# Designing an antibody against a Tox-REase-5 domain protein

The target is a bacterial protein containing a Tox-REase-5 domain, and the binder is an antibody Fv.

Target sequence: MSARSAAYQSRITGRPADINYVVAGVKFDGFDEERGALLEAKGPGYATFVRMGGSDTAKGLVSQAERQLDATSRKLPIEWHFAEEIAALAVIKLFKFRDVTHISVIYTP

Starting antibody: VH: EVQLLESGGDLIQPGGSLRLSCAASGVTVSDYQMSWVRQAPGKGLEWVSIISEEGDTNYADSVKGRFTISRDNSKNTLYLQMHSLRAEDTAVYYCARLEDTGFMDVWGKGTTVTVSS VL: DIVMTQSPSFLSASVGDRVTITCRASQGVDNYLAWYQQKPGKAPKLLIQAASTLQSGVPSRFSGSGSGTEFTLTISSLQPEDFATYYCQQVYFFPFTFGQGTKVEIK

Predicted complex (target, then binder):
Amino acid sequence: MSARSAAYQSRITGRPADINYVVAGVKFDGFDEERGALLEAKGPGYATFVRMGGSDTAKGLVSQAERQLDATSRKLPIEWHFAEEIAALAVIKLFKFRDVTHISVIYTP
Amino acid sequence: EVQLLESGGDLIQPGGSLRLSCAASGVTVSDYQMSWVRQAPGKGLEWVSIISEEGDTNYADSVKGRFTISRDNSKNTLYLQMHSLRAEDTAVYYCARLEDTGFMDVWGKGTTVTVSS
Amino acid sequence: DIVMTQSPSFLSASVGDRVTITCRASQGVDNYLAWYQQKPGKAPKLLIQAASTLQSGVPSRFSGSGSGTEFTLTISSLQPEDFATYYCQQVYFFPFTFGQGTKVEIK
Repeated sequence: MSARSAAYQSRITGRPADINYVVAGVKFDGFDEERGALLEAKGPGYATFVRMGGSDTAKGLVSQAERQLDATSRKLPIEWHFAEEIAALAVIKLFKFRDVTHISVIYTP
Repeated sequence: EVQLLESGGDLIQPGGSLRLSCAASGVTVSDYQMSWVRQAPGKGLEWVSIISEEGDTNYADSVKGRFTISRDNSKNTLYLQMHSLRAEDTAVYYCARLEDTGFMDVWGKGTTVTVSS
Repeated sequence: DIVMTQSPSFLSASVGDRVTITCRASQGVDNYLAWYQQKPGKAPKLLIQAASTLQSGVPSRFSGSGSGTEFTLTISSLQPEDFATYYCQQVYFFPFTFGQGTKVEIK
């Protein structure tokens, strides 16, 4: 994980980047106790590959989302925070196309 | 100041192999997307390859299966491993740093590859 | 592949002239379009990103416009240091293709 991605993750979760939450064997970057939401932080570097729906990056994000949804049985809120607006918009479109629901995709600069 | 310095260009026979290096200073290569772009003598620019911060790669069809982009984070260096070289691979090879959306805002000076019998 | 076609391929102009270079994409690329300047023996230099955003340190006589499939680079008053080859590039979809270039020479 790059230094920029680690810094972003710590800013989103309020915790060191080497700490994560595990639900049914699946890792999340953090948990917001007040909202009851599981947190995923996507730092800089997604904007180019993720908007190309056939890319390994796009496929990997869908696979990660599906594992997270399976792990929580779609019963806990999941928030994906993106450092880049273009990446967030591309993932919103990708998740709509792939029928990935119950994950909030958020641009958090 | 951010600088990129390519090396490893040479005169080589068709079918040969060569590894280009791009040493970076003033920037950490693993923090950015990086590309190789080439220019044949008297010709225009041709995009060759990209590696993302996360290690995803893509290649121009003309080099796919023969070229591999990689980096060594401990040496802060980008590589282009070239196999099965052809005459049409003759070019100046540039490495470039990409800003987040894919525009190439820092370029190296280039290194020359000549593939000739 | 998205084919980028520049017009003209060659341009002869005088210092002080207004110069316009057109770039056409074979399919829509939104604003994922860059302009580069290249002088002989040198690496390309990014002038404009996202169709119209001028890079830091680039003189204000350079401007870019357009979206989708048609893009324009304009030099409002050509200076001696502007004689170079100019390339457009799309970064919308792989491969990230360049136009064939426009060489601007002194008349």

The site combines the target's N-terminus (S2 to S5), a stretch of loops and helices from P44 to T57, and E84 and I86. Antibody residues are marked HC (heavy chain) or LC (light chain) and numbered sequentially along each chain; unmarked residues are the target's.

Nothing here is measured: every effect on binding is inferred from computed structures and the scoring of their interfaces. Each variant is built on the incumbent, the best design so far, and compared with it.

## 1. What does HC E53D do?

HC E53, in CDR-H2, rests against target G45. Shortening it to aspartate is predicted to be harmful, and the starting design stays. The variant has no reliable docked structure, so contacts cannot explain the result.

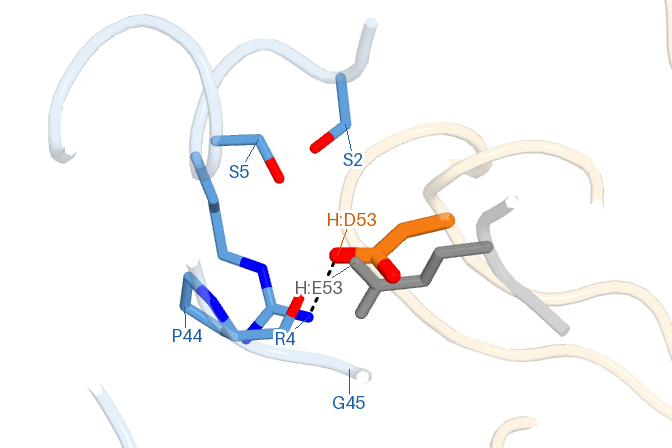
HC E53D near target R4, P44 and G45, with the old side chain gray, the new one orange and the target's residues blue. The close-ups each come from a single predicted structure, whose polar contacts are dashed; a bond that most other predictions lack is treated as absent in the text.

## 2. How does HC D56E fare?

HC D56, in CDR-H2, touches target F49, D56 and T57, hydrogen bonding to the side chain and backbone of T57. Glutamate ranks better and enters the incumbent.

It keeps the T57 bonds, reaches S55 and bonds to the backbone of target D56, while HC N58 now meets F49. The extra methylene probably improves the fit, even though a like charge remains nearby.

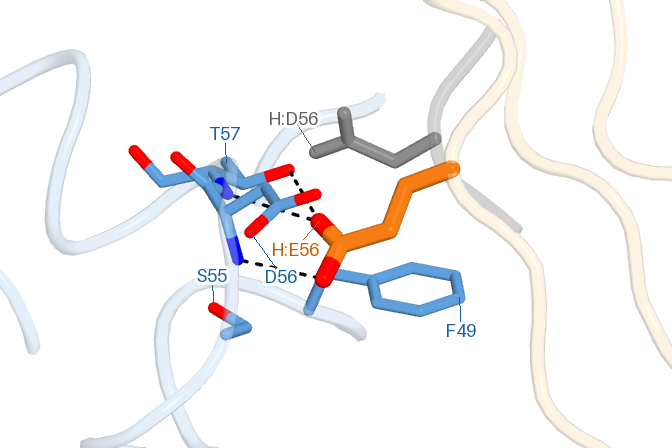
HC D56E beside target F49, S55, D56 and T57.

## 3. What follows from HC D31S, E53L and T101V?

HC D31 in CDR-H1 lies against target R4 and bonds to it through its own backbone. HC E53 touches G45, and HC T101 in CDR-H3 touches I86. The combination is expected to enhance affinity, and all three mutations carry forward.

HC S31 and L53 keep their predecessors' contacts. HC V101 stays against I86 and adds backbone hydrogen bonds to T48 and R51. Valine's nonpolar branch may suit the isoleucine, but no single mutation can be credited.

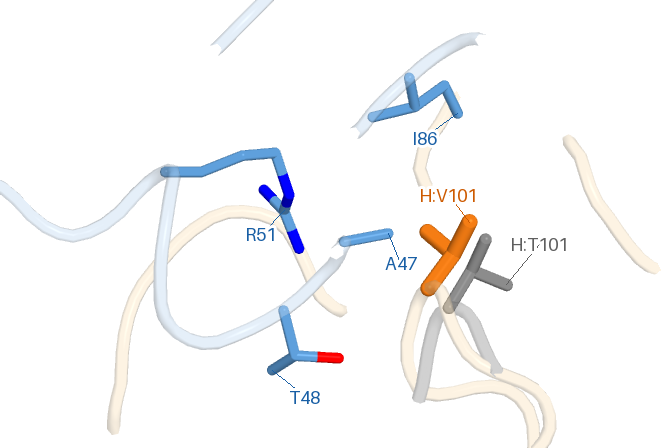
HC T101V with target A47, T48, R51 and I86.

## 4. What about HC Y32N and E56D with LC F93Y?

HC Y32 leans on target R4, HC E56 spans F49 and S55 to T57, and LC F93 in CDR-L3 touches M52. The variant is inferior by the score and is dropped.

HC N32 only grazes R4, and HC D56 loses S55 and the bond to the target D56 backbone. LC Y93 still meets M52. Either shortened HC side chain could be responsible.

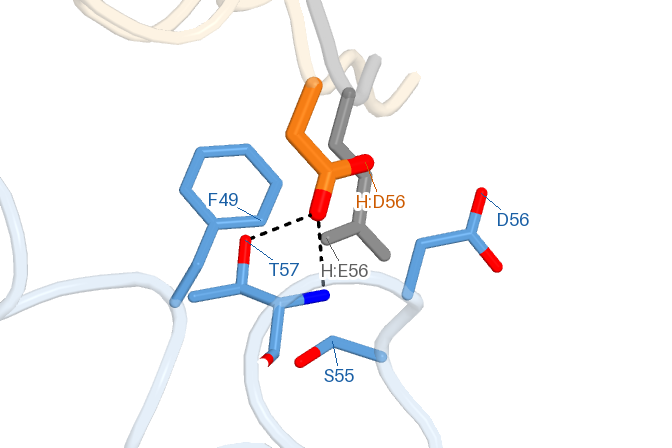
HC E56D alongside target F49, S55, D56 and T57.

## 5. How do HC D100R, LC V91Y and LC F94L compare?

HC D100 in CDR-H3 forms a salt bridge with target R4 and a backbone bond to T48, and presses against the like-charged E84. In CDR-L3, the LC V91 backbone bonds to R51, and LC F94 covers T48, F49 and M52. Together the mutations are computed to be strongly unfavorable, so the incumbent stands.

No dependable complex emerges, leaving the cause unresolved.

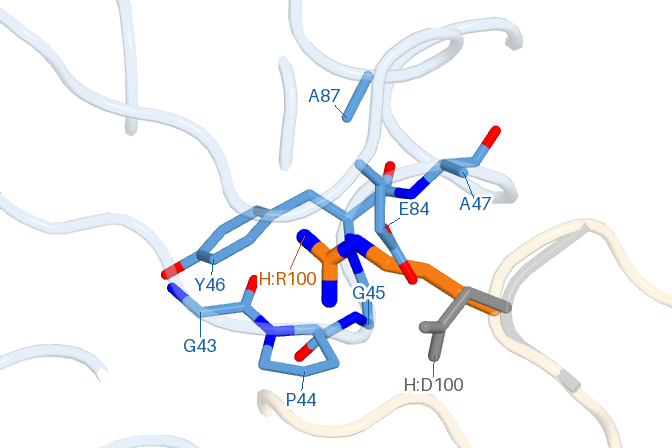
HC D100R, laid onto the earlier design's pose, near target G43 to A47, E84 and A87.

## 6. What does LC F94L do alone?

The LC F94 ring sits against target T48, F49 and M52. Leucine is expected to reduce affinity sharply and is rejected.

It touches the same residues, and LC Y92 gains contact with I86, but HC D100 and V101 lose their backbone bonds to T48, and HC V101 also loses its bond to R51. The broad ring may hold the target where CDR-H3 can engage it. This mutation could also account for the previous result.

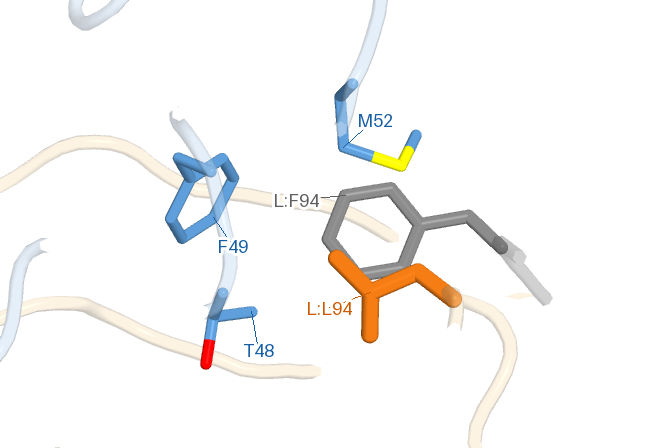
LC F94L against target T48, F49 and M52.

## 7. What happens with HC E56R?

HC E56 bonds to the backbone of target D56 and T57, close to the D56 carboxylate. Arginine ranks far worse, and glutamate stays.

The model finds no convincing placement for this variant. A plausible reason is that arginine, although opposite in charge to target D56, cannot accept hydrogen bonds from backbone NH groups.

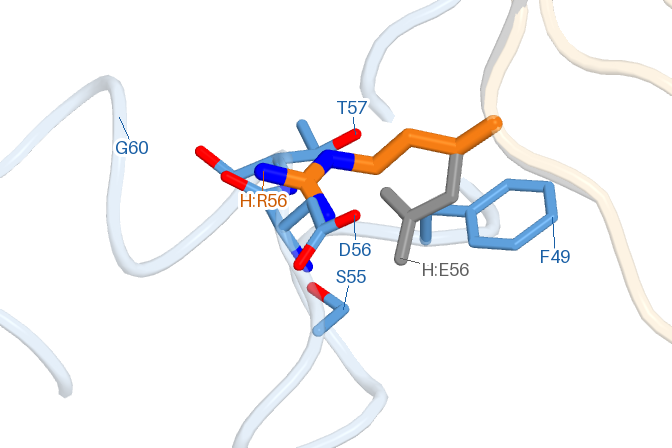
HC E56R, laid onto the earlier design's pose, near target F49, S55, D56, T57 and G60.

## 8. What is the effect of HC D100G?

HC D100 pairs with target R4 and bonds to T48, but also lies against E84. Removing its side chain is predicted to be helpful, giving a new incumbent.

Glycine only brushes A47, T48 and E84, and HC V101 loses its backbone bond to R51. Neighboring HC E99 takes over the R4 salt bridge. It too is near E84, so the gain may come from relieved crowding or a freer loop more than from lost repulsion.

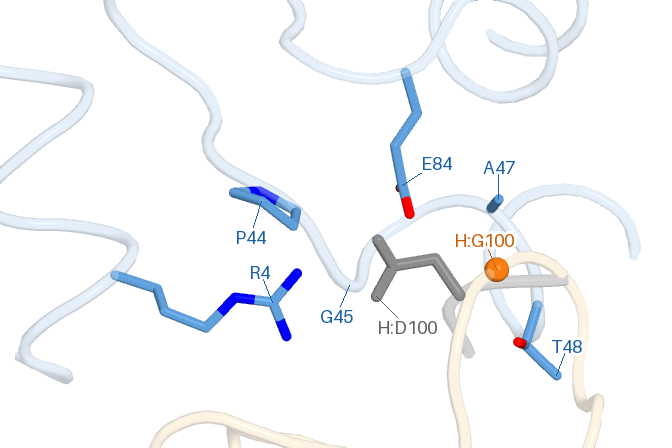
HC D100G among target R4, P44, G45, A47, T48 and E84.

## 9. Where does HC S31D lead?

HC S31 contacts target R4 and bonds to it through its own backbone. Restoring aspartate is superior by the score and is retained.

HC D31 adds hydrogen bonds to S2 and to the backbone of A3 and R4. A carboxylate suits the start of a helix, where NH groups are exposed. The starting design's aspartate lacked these bonds, so the intervening mutations may have improved its position.

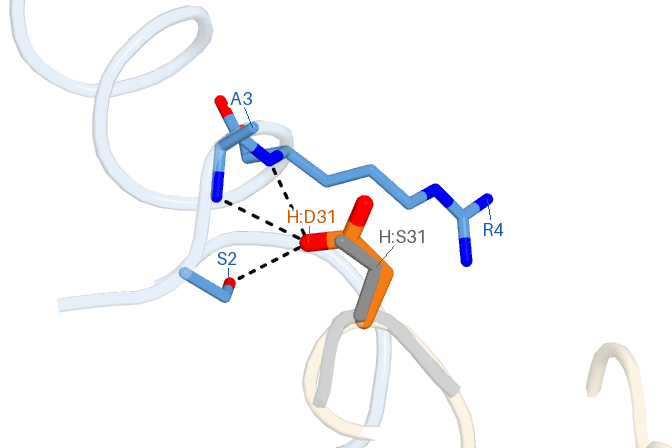
HC S31D next to target S2, A3 and R4.

## 10. How does HC E56D fare alone?

HC E56 touches target F49, S55 and D56 and bonds to D56 and T57. Aspartate is computed to be unfavorable, so the incumbent is unchanged.

The hydrogen bonds survive this time, but the S55 contact disappears. As in variant 2, reach appears to matter.

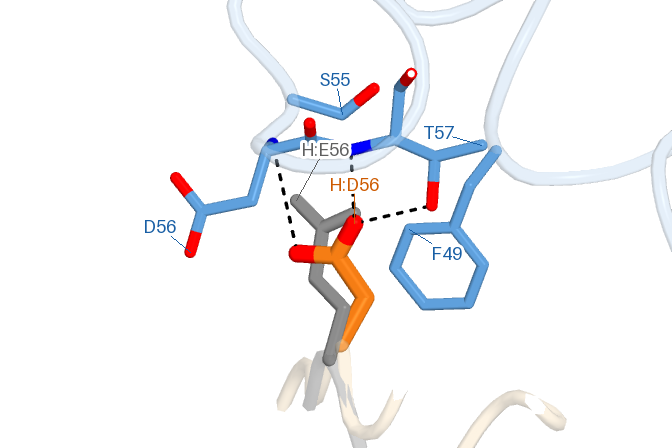
HC E56D facing target F49, S55, D56 and T57.

## 11. What comes of HC Y32G, E56Q and T57N?

HC Y32 lies against target R4, HC E56 engages F49 and S55 to T57, and HC T57 skims F49. This set is predicted to be very harmful and is discarded.

HC Q56 preserves glutamate's contacts without its charge, and HC N57 still skims F49. HC G32 has no stable contact, while HC R97 now sits near the like-charged R4. Losing the tyrosine is a plausible cause, though the mutations are not separated.

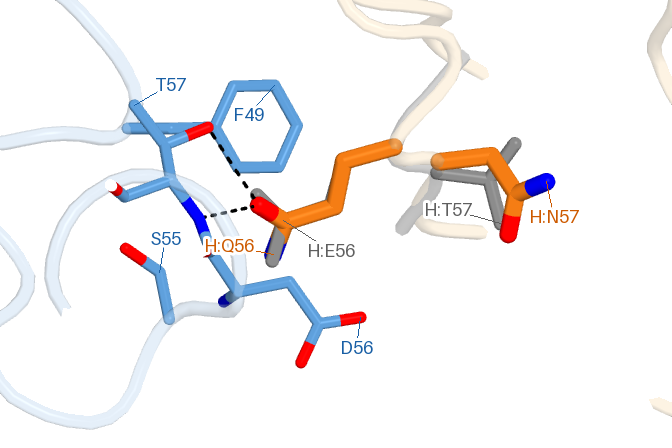
HC E56Q and T57N with target F49, S55, D56 and T57.

## 12. What does LC Y92E change?

LC Y92 in CDR-L3 bonds to target R51 through its backbone. Glutamate ranks about level with the incumbent and is not adopted.

The backbone bond persists and a salt bridge to R51 appears, but LC F93 loses contact with M52. The gain and loss may cancel.

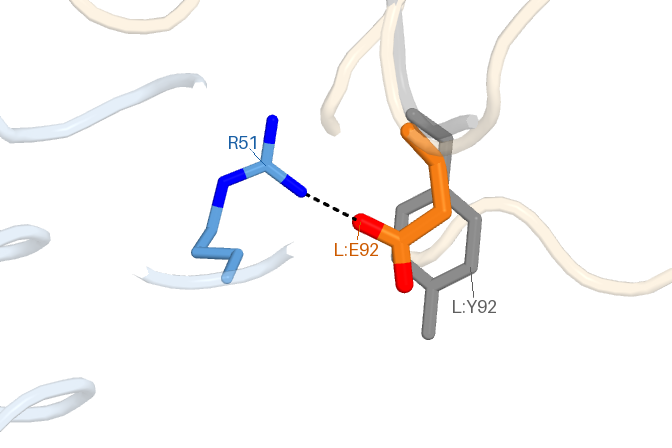
LC Y92E beside target R51.

## 13. What does HC E56N do?

HC E56 contacts target F49 and S55 and bonds to the backbone at D56 and T57. Asparagine is far inferior by the score, so glutamate remains.

HC N56 keeps only the F49 contact and the T57 side-chain bond, and HC N58 leaves F49. Being both shorter and neutral, asparagine probably holds this backbone poorly.

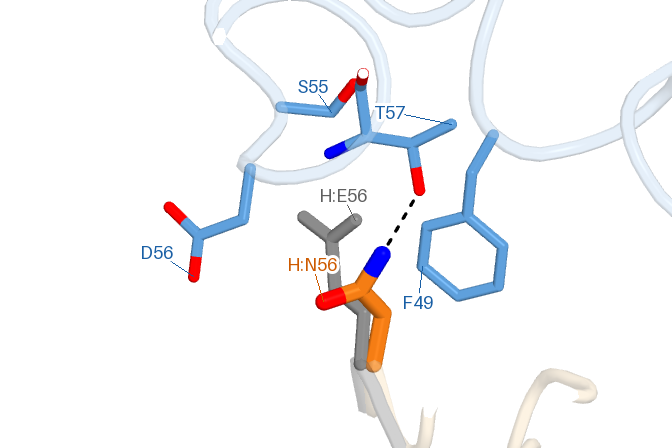
HC E56N near target F49, S55, D56 and T57.

## 14. How do HC S30F and Y32G fare with LC F94I?

HC S30 lightly touches target S2, HC Y32 meets R4, and LC F94 covers T48, F49 and M52. The trio is expected to reduce affinity greatly and is set aside.

Without a trustworthy complex, contacts offer no explanation. Removing the rings at HC 32 and LC 94 does echo earlier setbacks.

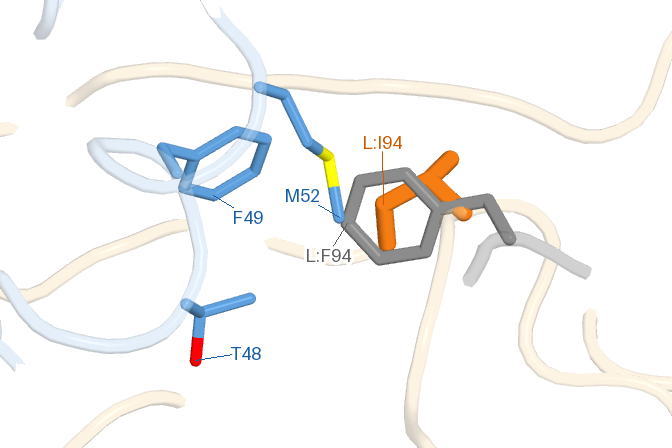
LC F94I with target T48, F49 and M52.

## 15. What does LC F93Y do alone?

LC F93 rests on target M52. Tyrosine is predicted to be harmless but brings no clear gain, so the incumbent stays.

The ring still meets M52, and the hydroxyl finds no target partner. This points to the HC mutations as the likelier problem in variant 4.

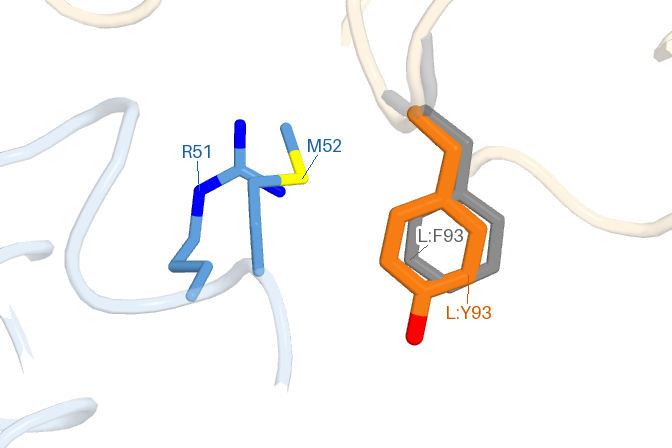
LC F93Y near target R51 and M52.

## The resulting design and what the target wants

The best design is variant 9, which ranks far better than the start and has a confidently predicted interface. It carries HC E53L, D56E, D100G and T101V, with HC D31 restored.

Final antibody: VH: EVQLLESGGDLIQPGGSLRLSCAASGVTVSDYQMSWVRQAPGKGLEWVSIISLEGETNYADSVKGRFTISRDNSKNTLYLQMHSLRAEDTAVYYCARLEGVGFMDVWGKGTTVTVSS VL: DIVMTQSPSFLSASVGDRVTITCRASQGVDNYLAWYQQKPGKAPKLLIQAASTLQSGVPSRFSGSGSGTEFTLTISSLQPEDFATYYCQQVYFFPFTFGQGTKVEIK

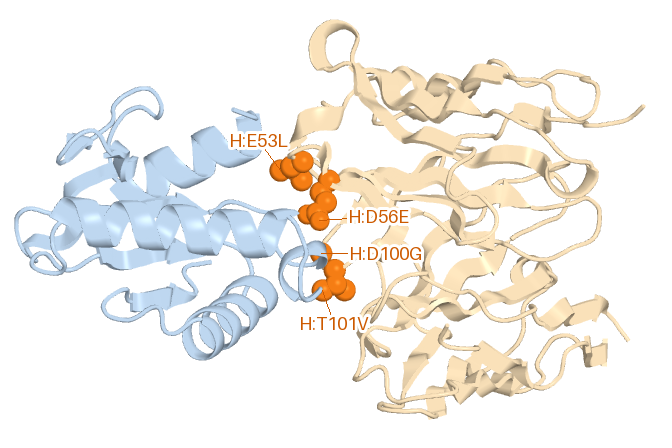
The final complex, with the target pale blue, the antibody pale orange and side chains that differ from the start as orange spheres.

The predictions favor acidic side chains at two backbone sites: HC D31 at target S2 to R4, and the longer HC E56 at S55 to T57. Target R4 is also met by HC E99 and the HC Y32 ring, with glycine preferred to aspartate at HC 100.

Over target T48, F49 and M52, they favor an aromatic LC F94, accompanied by LC F96. Target R51 is held by the backbone of LC V91 and Y92, and an added salt bridge brings no net gain. LC 93 accepts phenylalanine or tyrosine. Nonpolar HC L53 and V101 fit against G45 and I86, though neither is tested alone.

The predictions disfavor shortening HC 56 or making it arginine, placing aspartate at HC 53, and replacing LC F94 with an aliphatic residue. Removing HC Y32 also looks risky, although that evidence comes only from combined mutations.